User: A loop isoleucine of ribosomal protein L7Ae from Eubacteriales lies against several side chains of a nanobody. How do mutations in that binder change the fit?

The target is: MNNDQHPLLGALGLCRKAGKLLHGYDRVQENALRGKVALVLLTSDASERTVSHMKDACDGIVACEQMPLTSADLAMLTPKPAAVFGVTDEHLAQLCAKYL

The starting nanobody is: EVQLVESGGGLVQPGGSLRLSCAASGFTFSDAIMGWFRQAPGQEREFVAWINPSGGRTYYSDSAKGRFTISRDNAKNTVYLQMNSLKPEDTGVYFCAKVQPDPRYRPAEFSWGQGTQVTVSS

Folding the sequences together gives this model.
Amino acid sequence: MNNDQHPLLGALGLCRKAGKLLHGYDRVQENALRGKVALVLLTSDASERTVSHMKDACDGIVACEQMPLTSADLAMLTPKPAAVFGVTDEHLAQLCAKYL
Amino acid sequence: EVQLVESGGGLVQPGGSLRLSCAASGFTFSDAIMGWFRQAPGQEREFVAWINPSGGRTYYSDSAKGRFTISRDNAKNTVYLQMNSLKPEDTGVYFCAKVQPDPRYRPAEFSWGQGTQVTVSS
């Protein structure tokens, strides 16, 4: 599958344009635990520790899914590479979820 | 109607301990994720701890790890927060929370109690 044309990248771009995309482990986790995040997304290359810890923190509280895109695939969306993203809008989260 | 009533707050010296309780009603307590948040004046509510329905899994904020213990008694519909080694920065109103799970990619919805004041001061 061609990652440059993956529809999830387009959907995440819409989230960023709308101001509904958080990035970075601490920021995403903190906001998810405050009820401000509709979907937590982990890059395919996120470390096992990052995946395990984020899923444990979110378990039963907010959906936390691993996506078929790497941190590098998403580099244009953030000022620094990130392995953890949070979508704060429920409709945009449902859009992203279509491509998981 | 969900009701959450916190108790056990008070004034304590640095290094002291308090045990908070939250009596719950209006829902099936043994099916719910329960938690504690706190709020200092002028700040947003801050996550402290979660506990799963059975009590077998817990999660703590960095500030709470090693000092605070969340627990629950499903027979009494009560969740607890044991707070040890208290510091002035722990001062705030502590709120019990019930989490409404959301399988449809929505932000979690919380039900809140009225809070109990904890003051850590010399």

Model: That residue is target I61, touched by binder W50, V99 and A108, with each chain numbered sequentially rather than by an antibody scheme. All structures and binding effects here are computed, not measured. Each design mutates the template, meaning the best binder so far.

User: True or false: A108I would cost the binder some binding.

Model: True, predicted binding falls. In CDR3, the alanine rests against target I61, while the isoleucine design has no reliable placement. The larger, branched side chain may not fit.

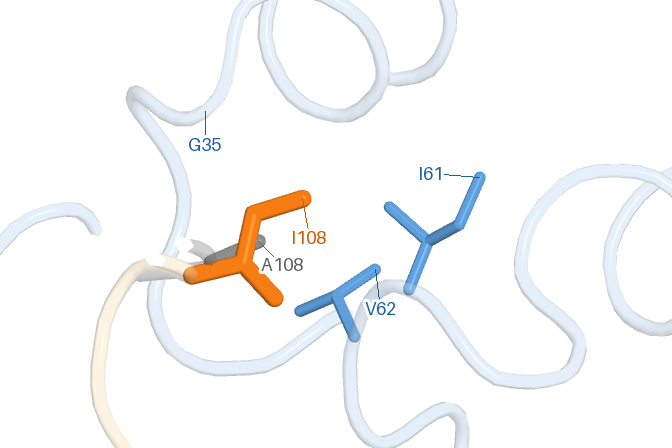
A108I near target G35, I61 and V62, with the old side chain gray, the new one orange and target residues blue. These views use one predicted model apiece and draw its polar contacts as dashes; the discussion ignores those that don't recur across predictions.

User: How does A108S look for binding?

Model: Unremarkable, with predicted binding about unchanged. Serine keeps the contact with target I61 and hydrogen bonds to its backbone. A small residue seems sufficient, and the template keeps alanine.

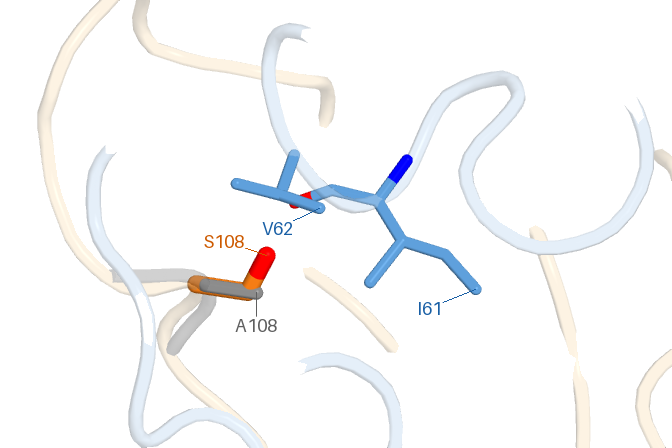
A108S beside target I61 and V62.

User: R106L: good idea or bad idea?

Model: Bad idea; modelled binding drops sharply. This CDR3 arginine lies against target E90 and forms a salt bridge with it. Leucine has neither its reach nor its charge, which may be why no dependable pose emerges.

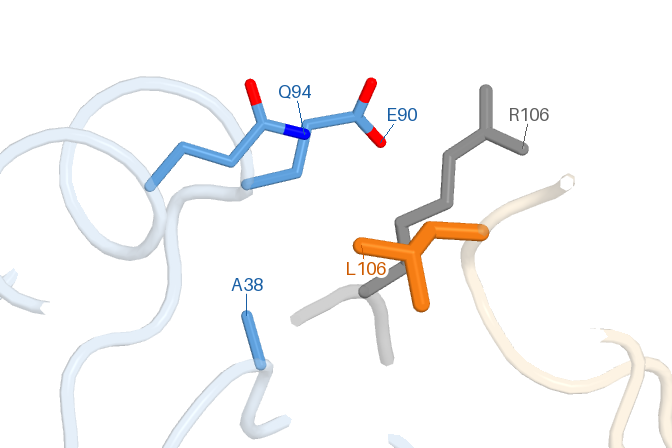
R106L laid onto the template's pose, near target A38, E90 and Q94.

User: Say whether W50K raises binding.

Model: It does, in the prediction. The CDR2 tryptophan leans on target I61. Lysine keeps that contact, adds target A57 and hydrogen bonds to the backbone of target D56 and D59. Its amine probably suits the carbonyl oxygens exposed where that helix ends. W50K enters the template.

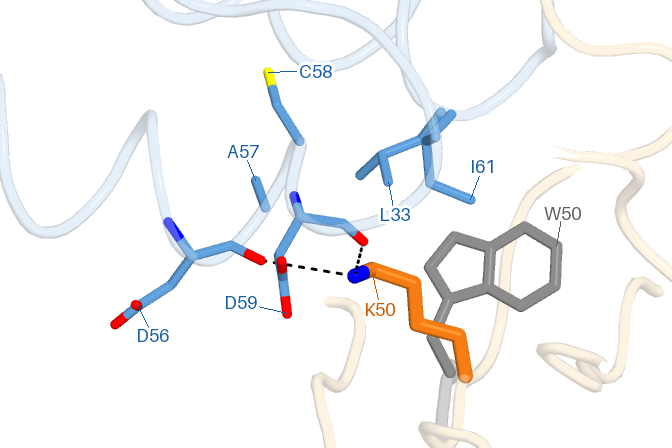
W50K among target D56, A57, D59 and I61.

User: True or false: I33L with Y105K would weaken binding.

Model: True, and the predicted loss is large. In the template, binder I33 touches target G60, while binder Y105 spreads over target L39, A63, E65, A93 and A97 and hydrogen bonds to that glutamate. The new design cannot be placed reliably. Losing the ring is a plausible cause, but the two mutations are not separated.

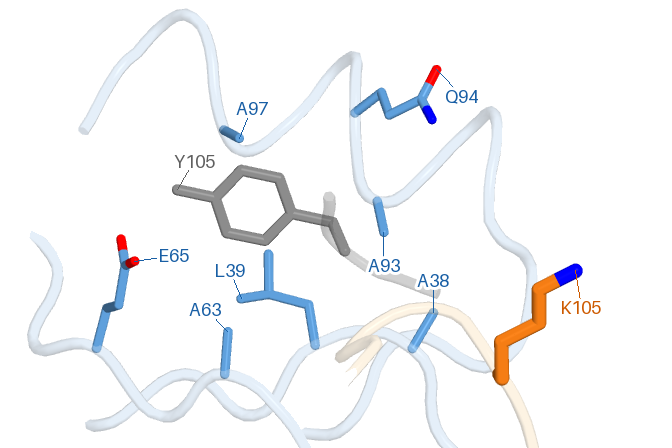
Y105K laid onto the template's pose, near target L39, A63, E65, A93 and A97.

User: How does K50W with Y59S look?

Model: Very poor; computed binding deteriorates greatly. Tryptophan bonds to the backbone of target A57 but gives up lysine's bonds to target D56 and D59. Serine, also in CDR2, trades tyrosine's hydrogen bond to target Q29 for one to D59 and no longer touches A57. Either mutation or both may be responsible.

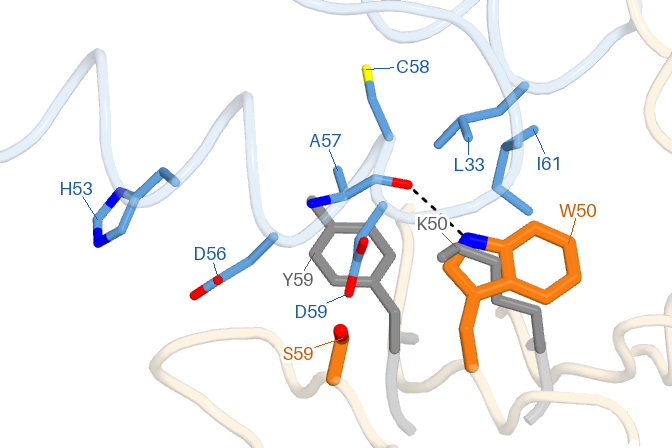
K50W and Y59S near target D56, A57, D59 and I61.

User: Is V99T a good idea or a bad one?

Model: Neither, really. Predicted binding holds steady. The CDR3 valine contacts target I61, whereas threonine only grazes it and G60, suggesting that this contact contributes little. Valine stays.

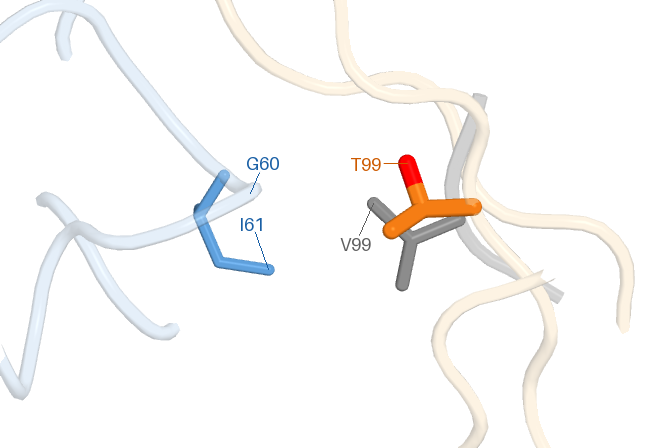
V99T beside target G60 and I61.

User: Say whether Y105R raises binding.

Model: It doesn't; it lowers predicted binding. Arginine makes a salt bridge with target E65 and still touches A97, but loses target L39, A63 and A93. A charge pair apparently cannot replace a ring covering that nonpolar patch.

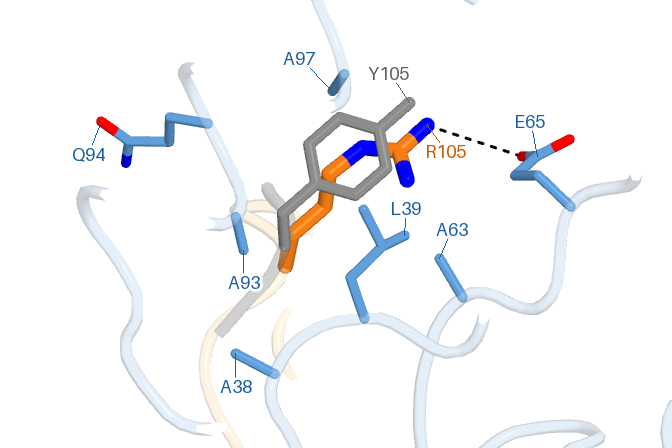
Y105R near target L39, A63, E65, A93 and A97.

User: True or false: V99I would cost some binding.

Model: False; binding is expected to stay about the same. Isoleucine meets target I61 as valine does, so the extra carbon seems to add nothing. The template is unchanged.

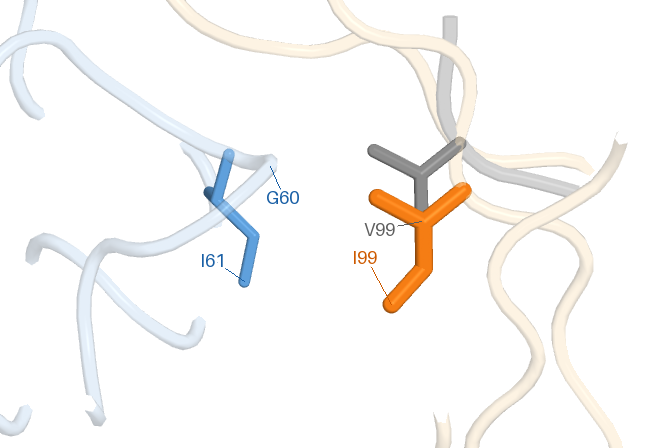
V99I beside target G60 and I61.

User: How does I33N look for binding?

Model: Promising: modelled binding improves. Both side chains touch target G60 from CDR1, so the local contacts don't explain the gain. Elsewhere, binder R104 exchanges a hydrogen bond to target Q94 for a salt bridge with target E65, and binder R106 gains a backbone bond to target A38. I33N is carried forward.

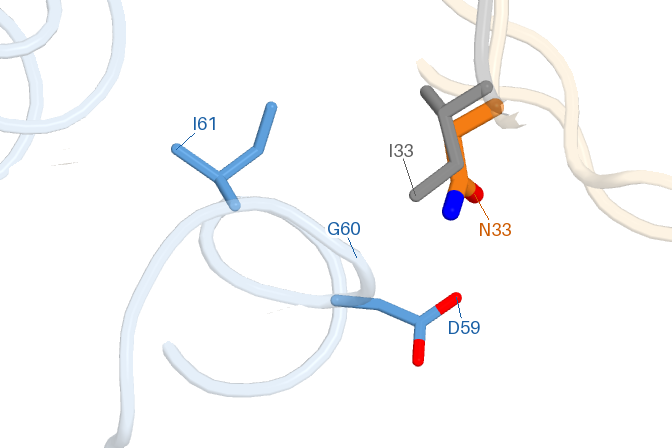
I33N near target D59, G60 and I61.

User: P107F: good idea or bad idea?

Model: Good idea, predicted affinity rises. The CDR3 proline covers only target V37 and A38. Phenylalanine also reaches target K36, T88 and E90, and makes a backbone hydrogen bond to that glutamate, although binder R106 loses its bond to target A38. The broad ring probably helps, as may the backbone NH that proline lacks. P107F joins the template.

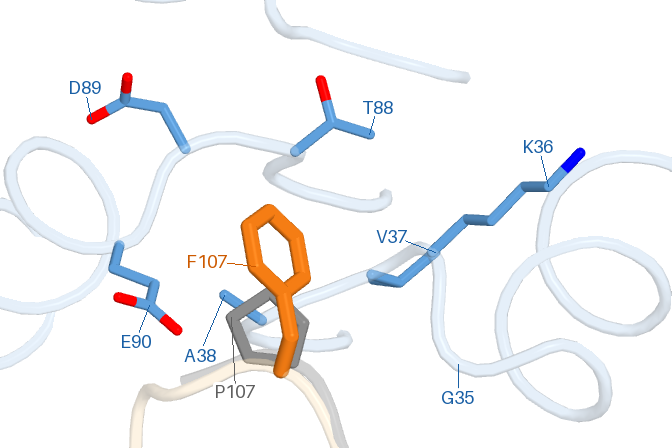
P107F among target K36, V37, A38, T88 and E90.

User: Say whether K50F raises binding.

Model: It doesn't; computed binding falls steeply. Phenylalanine touches target L33 and I61 but cannot make lysine's hydrogen bonds to the backbone of target D56, A57 and D59. Binder E44 and R45 also let go of target R34. As with tryptophan, a ring seems a poor substitute for the amine.

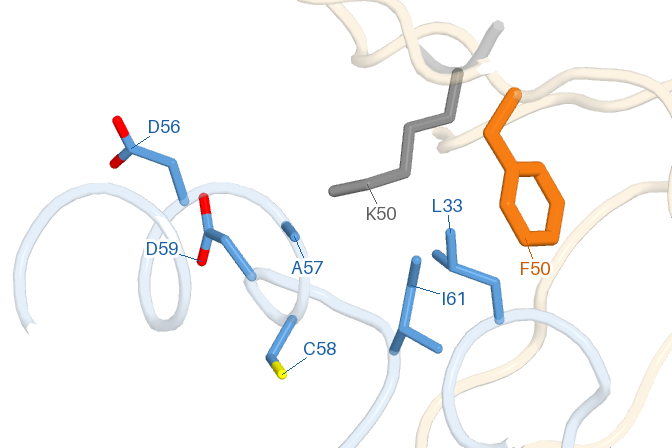
K50F near target L33, D56, A57, D59 and I61.

User: True or false: Y59F with D102P would cost binding.

Model: False; the design gains predicted binding. Phenylalanine rests against target Q29 instead of hydrogen bonding to it, and keeps target D56 and A57. In CDR3, the aspartate has no consistent target contact, and proline just brushes target I61. Proline might stiffen the loop, but neither mutation can take sole credit. Both enter the template.

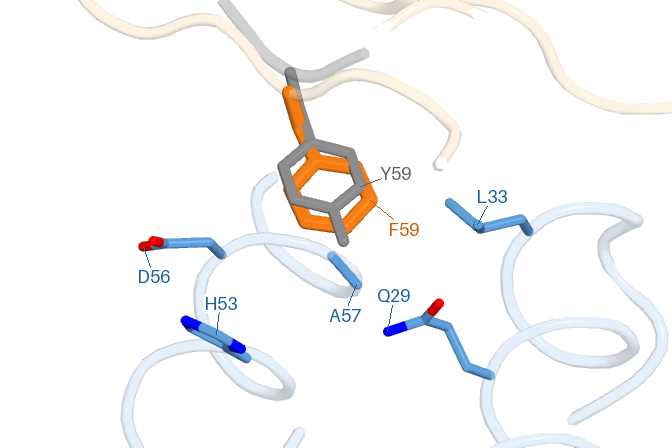
Y59F near target Q29, D56 and A57.

User: How does F59I look?

Model: Poor; modelled binding deteriorates. Isoleucine retains target D56 and A57 but loses Q29, and binder K50 loses its contact with target L33 and its bond to A57. The shorter side chain probably cannot span the surface that the ring covers.

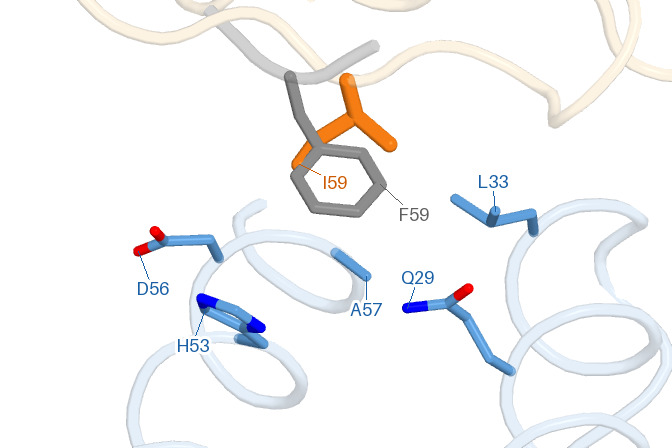
F59I near target Q29, L33, D56 and A57.

User: And F59K, good idea or bad?

Model: Bad idea; expected binding drops. Lysine keeps only target A57 and forms no salt bridge with nearby target D56. A flat ring appears to suit this spot better than a flexible, charged chain, so phenylalanine stays.

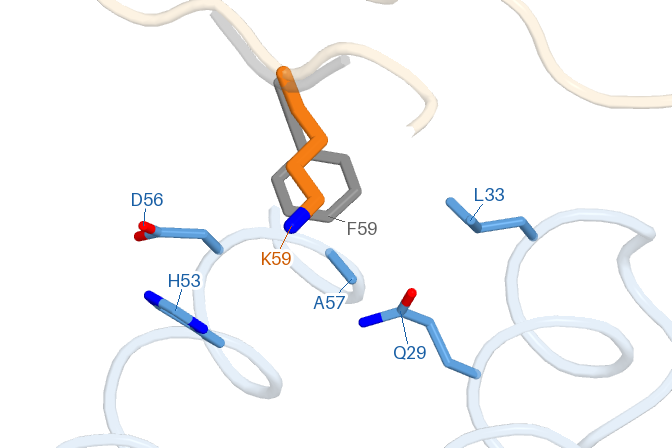
F59K near target Q29, D56 and A57.

User: Say whether R104Y raises binding.

Model: It doesn't; it greatly lowers predicted binding. The CDR3 salt bridge with target E65 disappears, and tyrosine finds no lasting partner. The nanobody shifts, with target R34 leaving binder E44 and R45 for binder E46. This suggests that the arginine helps hold the overall orientation.

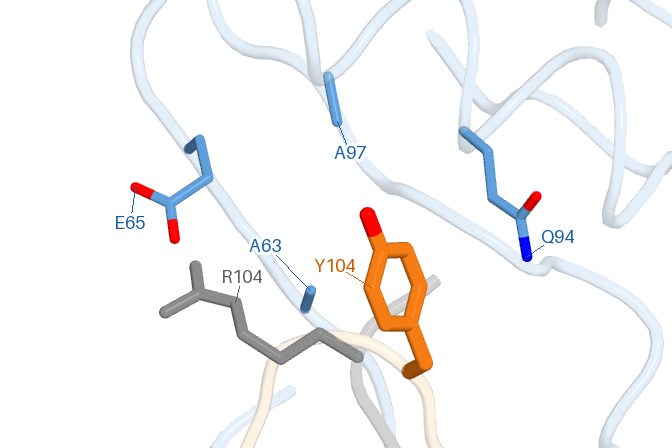
R104Y near target A63, E65, Q94 and A97.

User: Which design ranks highest overall?

Model: The one carrying I33N, W50K, Y59F, D102P and P107F. Its predicted binding is far better than the starting nanobody's, and its interface is modelled with confidence.

Its sequence is: EVQLVESGGGLVQPGGSLRLSCAASGFTFSDANMGWFRQAPGQEREFVAKINPSGGRTFYSDSAKGRFTISRDNAKNTVYLQMNSLKPEDTGVYFCAKVQPPPRYRFAEFSWGQGTQVTVSS

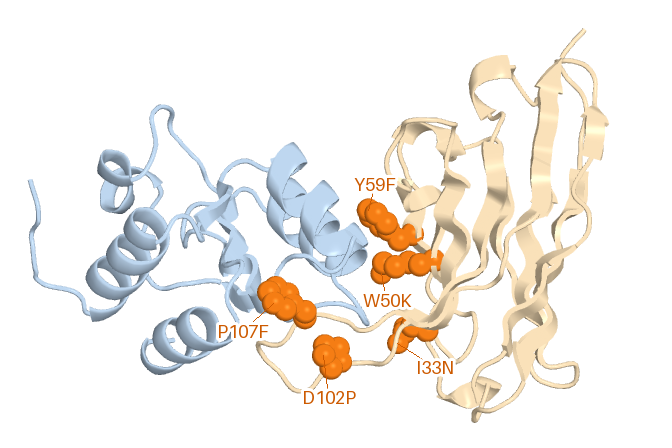
The whole final complex, with the target pale blue, the binder pale orange and side chains that differ from the start as orange spheres.

User: What does this target want from a binder?

Model: The predictions favor lysine at binder position 50, bonding to the backbone of target D56, A57 and D59, and arginines at binder 104 and 106, facing target E65 and E90 respectively. They also favor aromatic rings on broad surfaces: binder F59 across target Q29, D56 and A57, binder Y105 on the patch around target L39, and binder F107 between target V37 and E90.

Binder position 33 does better with asparagine than isoleucine, 99 accepts valine, threonine or isoleucine, and P102 is supported only alongside F59. Other modelled contacts are untested by mutation: binder F37 and F47 on target L33, binder E44 and R45 on target R34, and binder R57 with target D56 and D59.

In the binder, the predictions argue against rings at 50, replacing the rings at 59 or 105, trading the arginines at 104 or 106 for bulky neutral residues, and going much larger than alanine or serine at 108, beside target I61.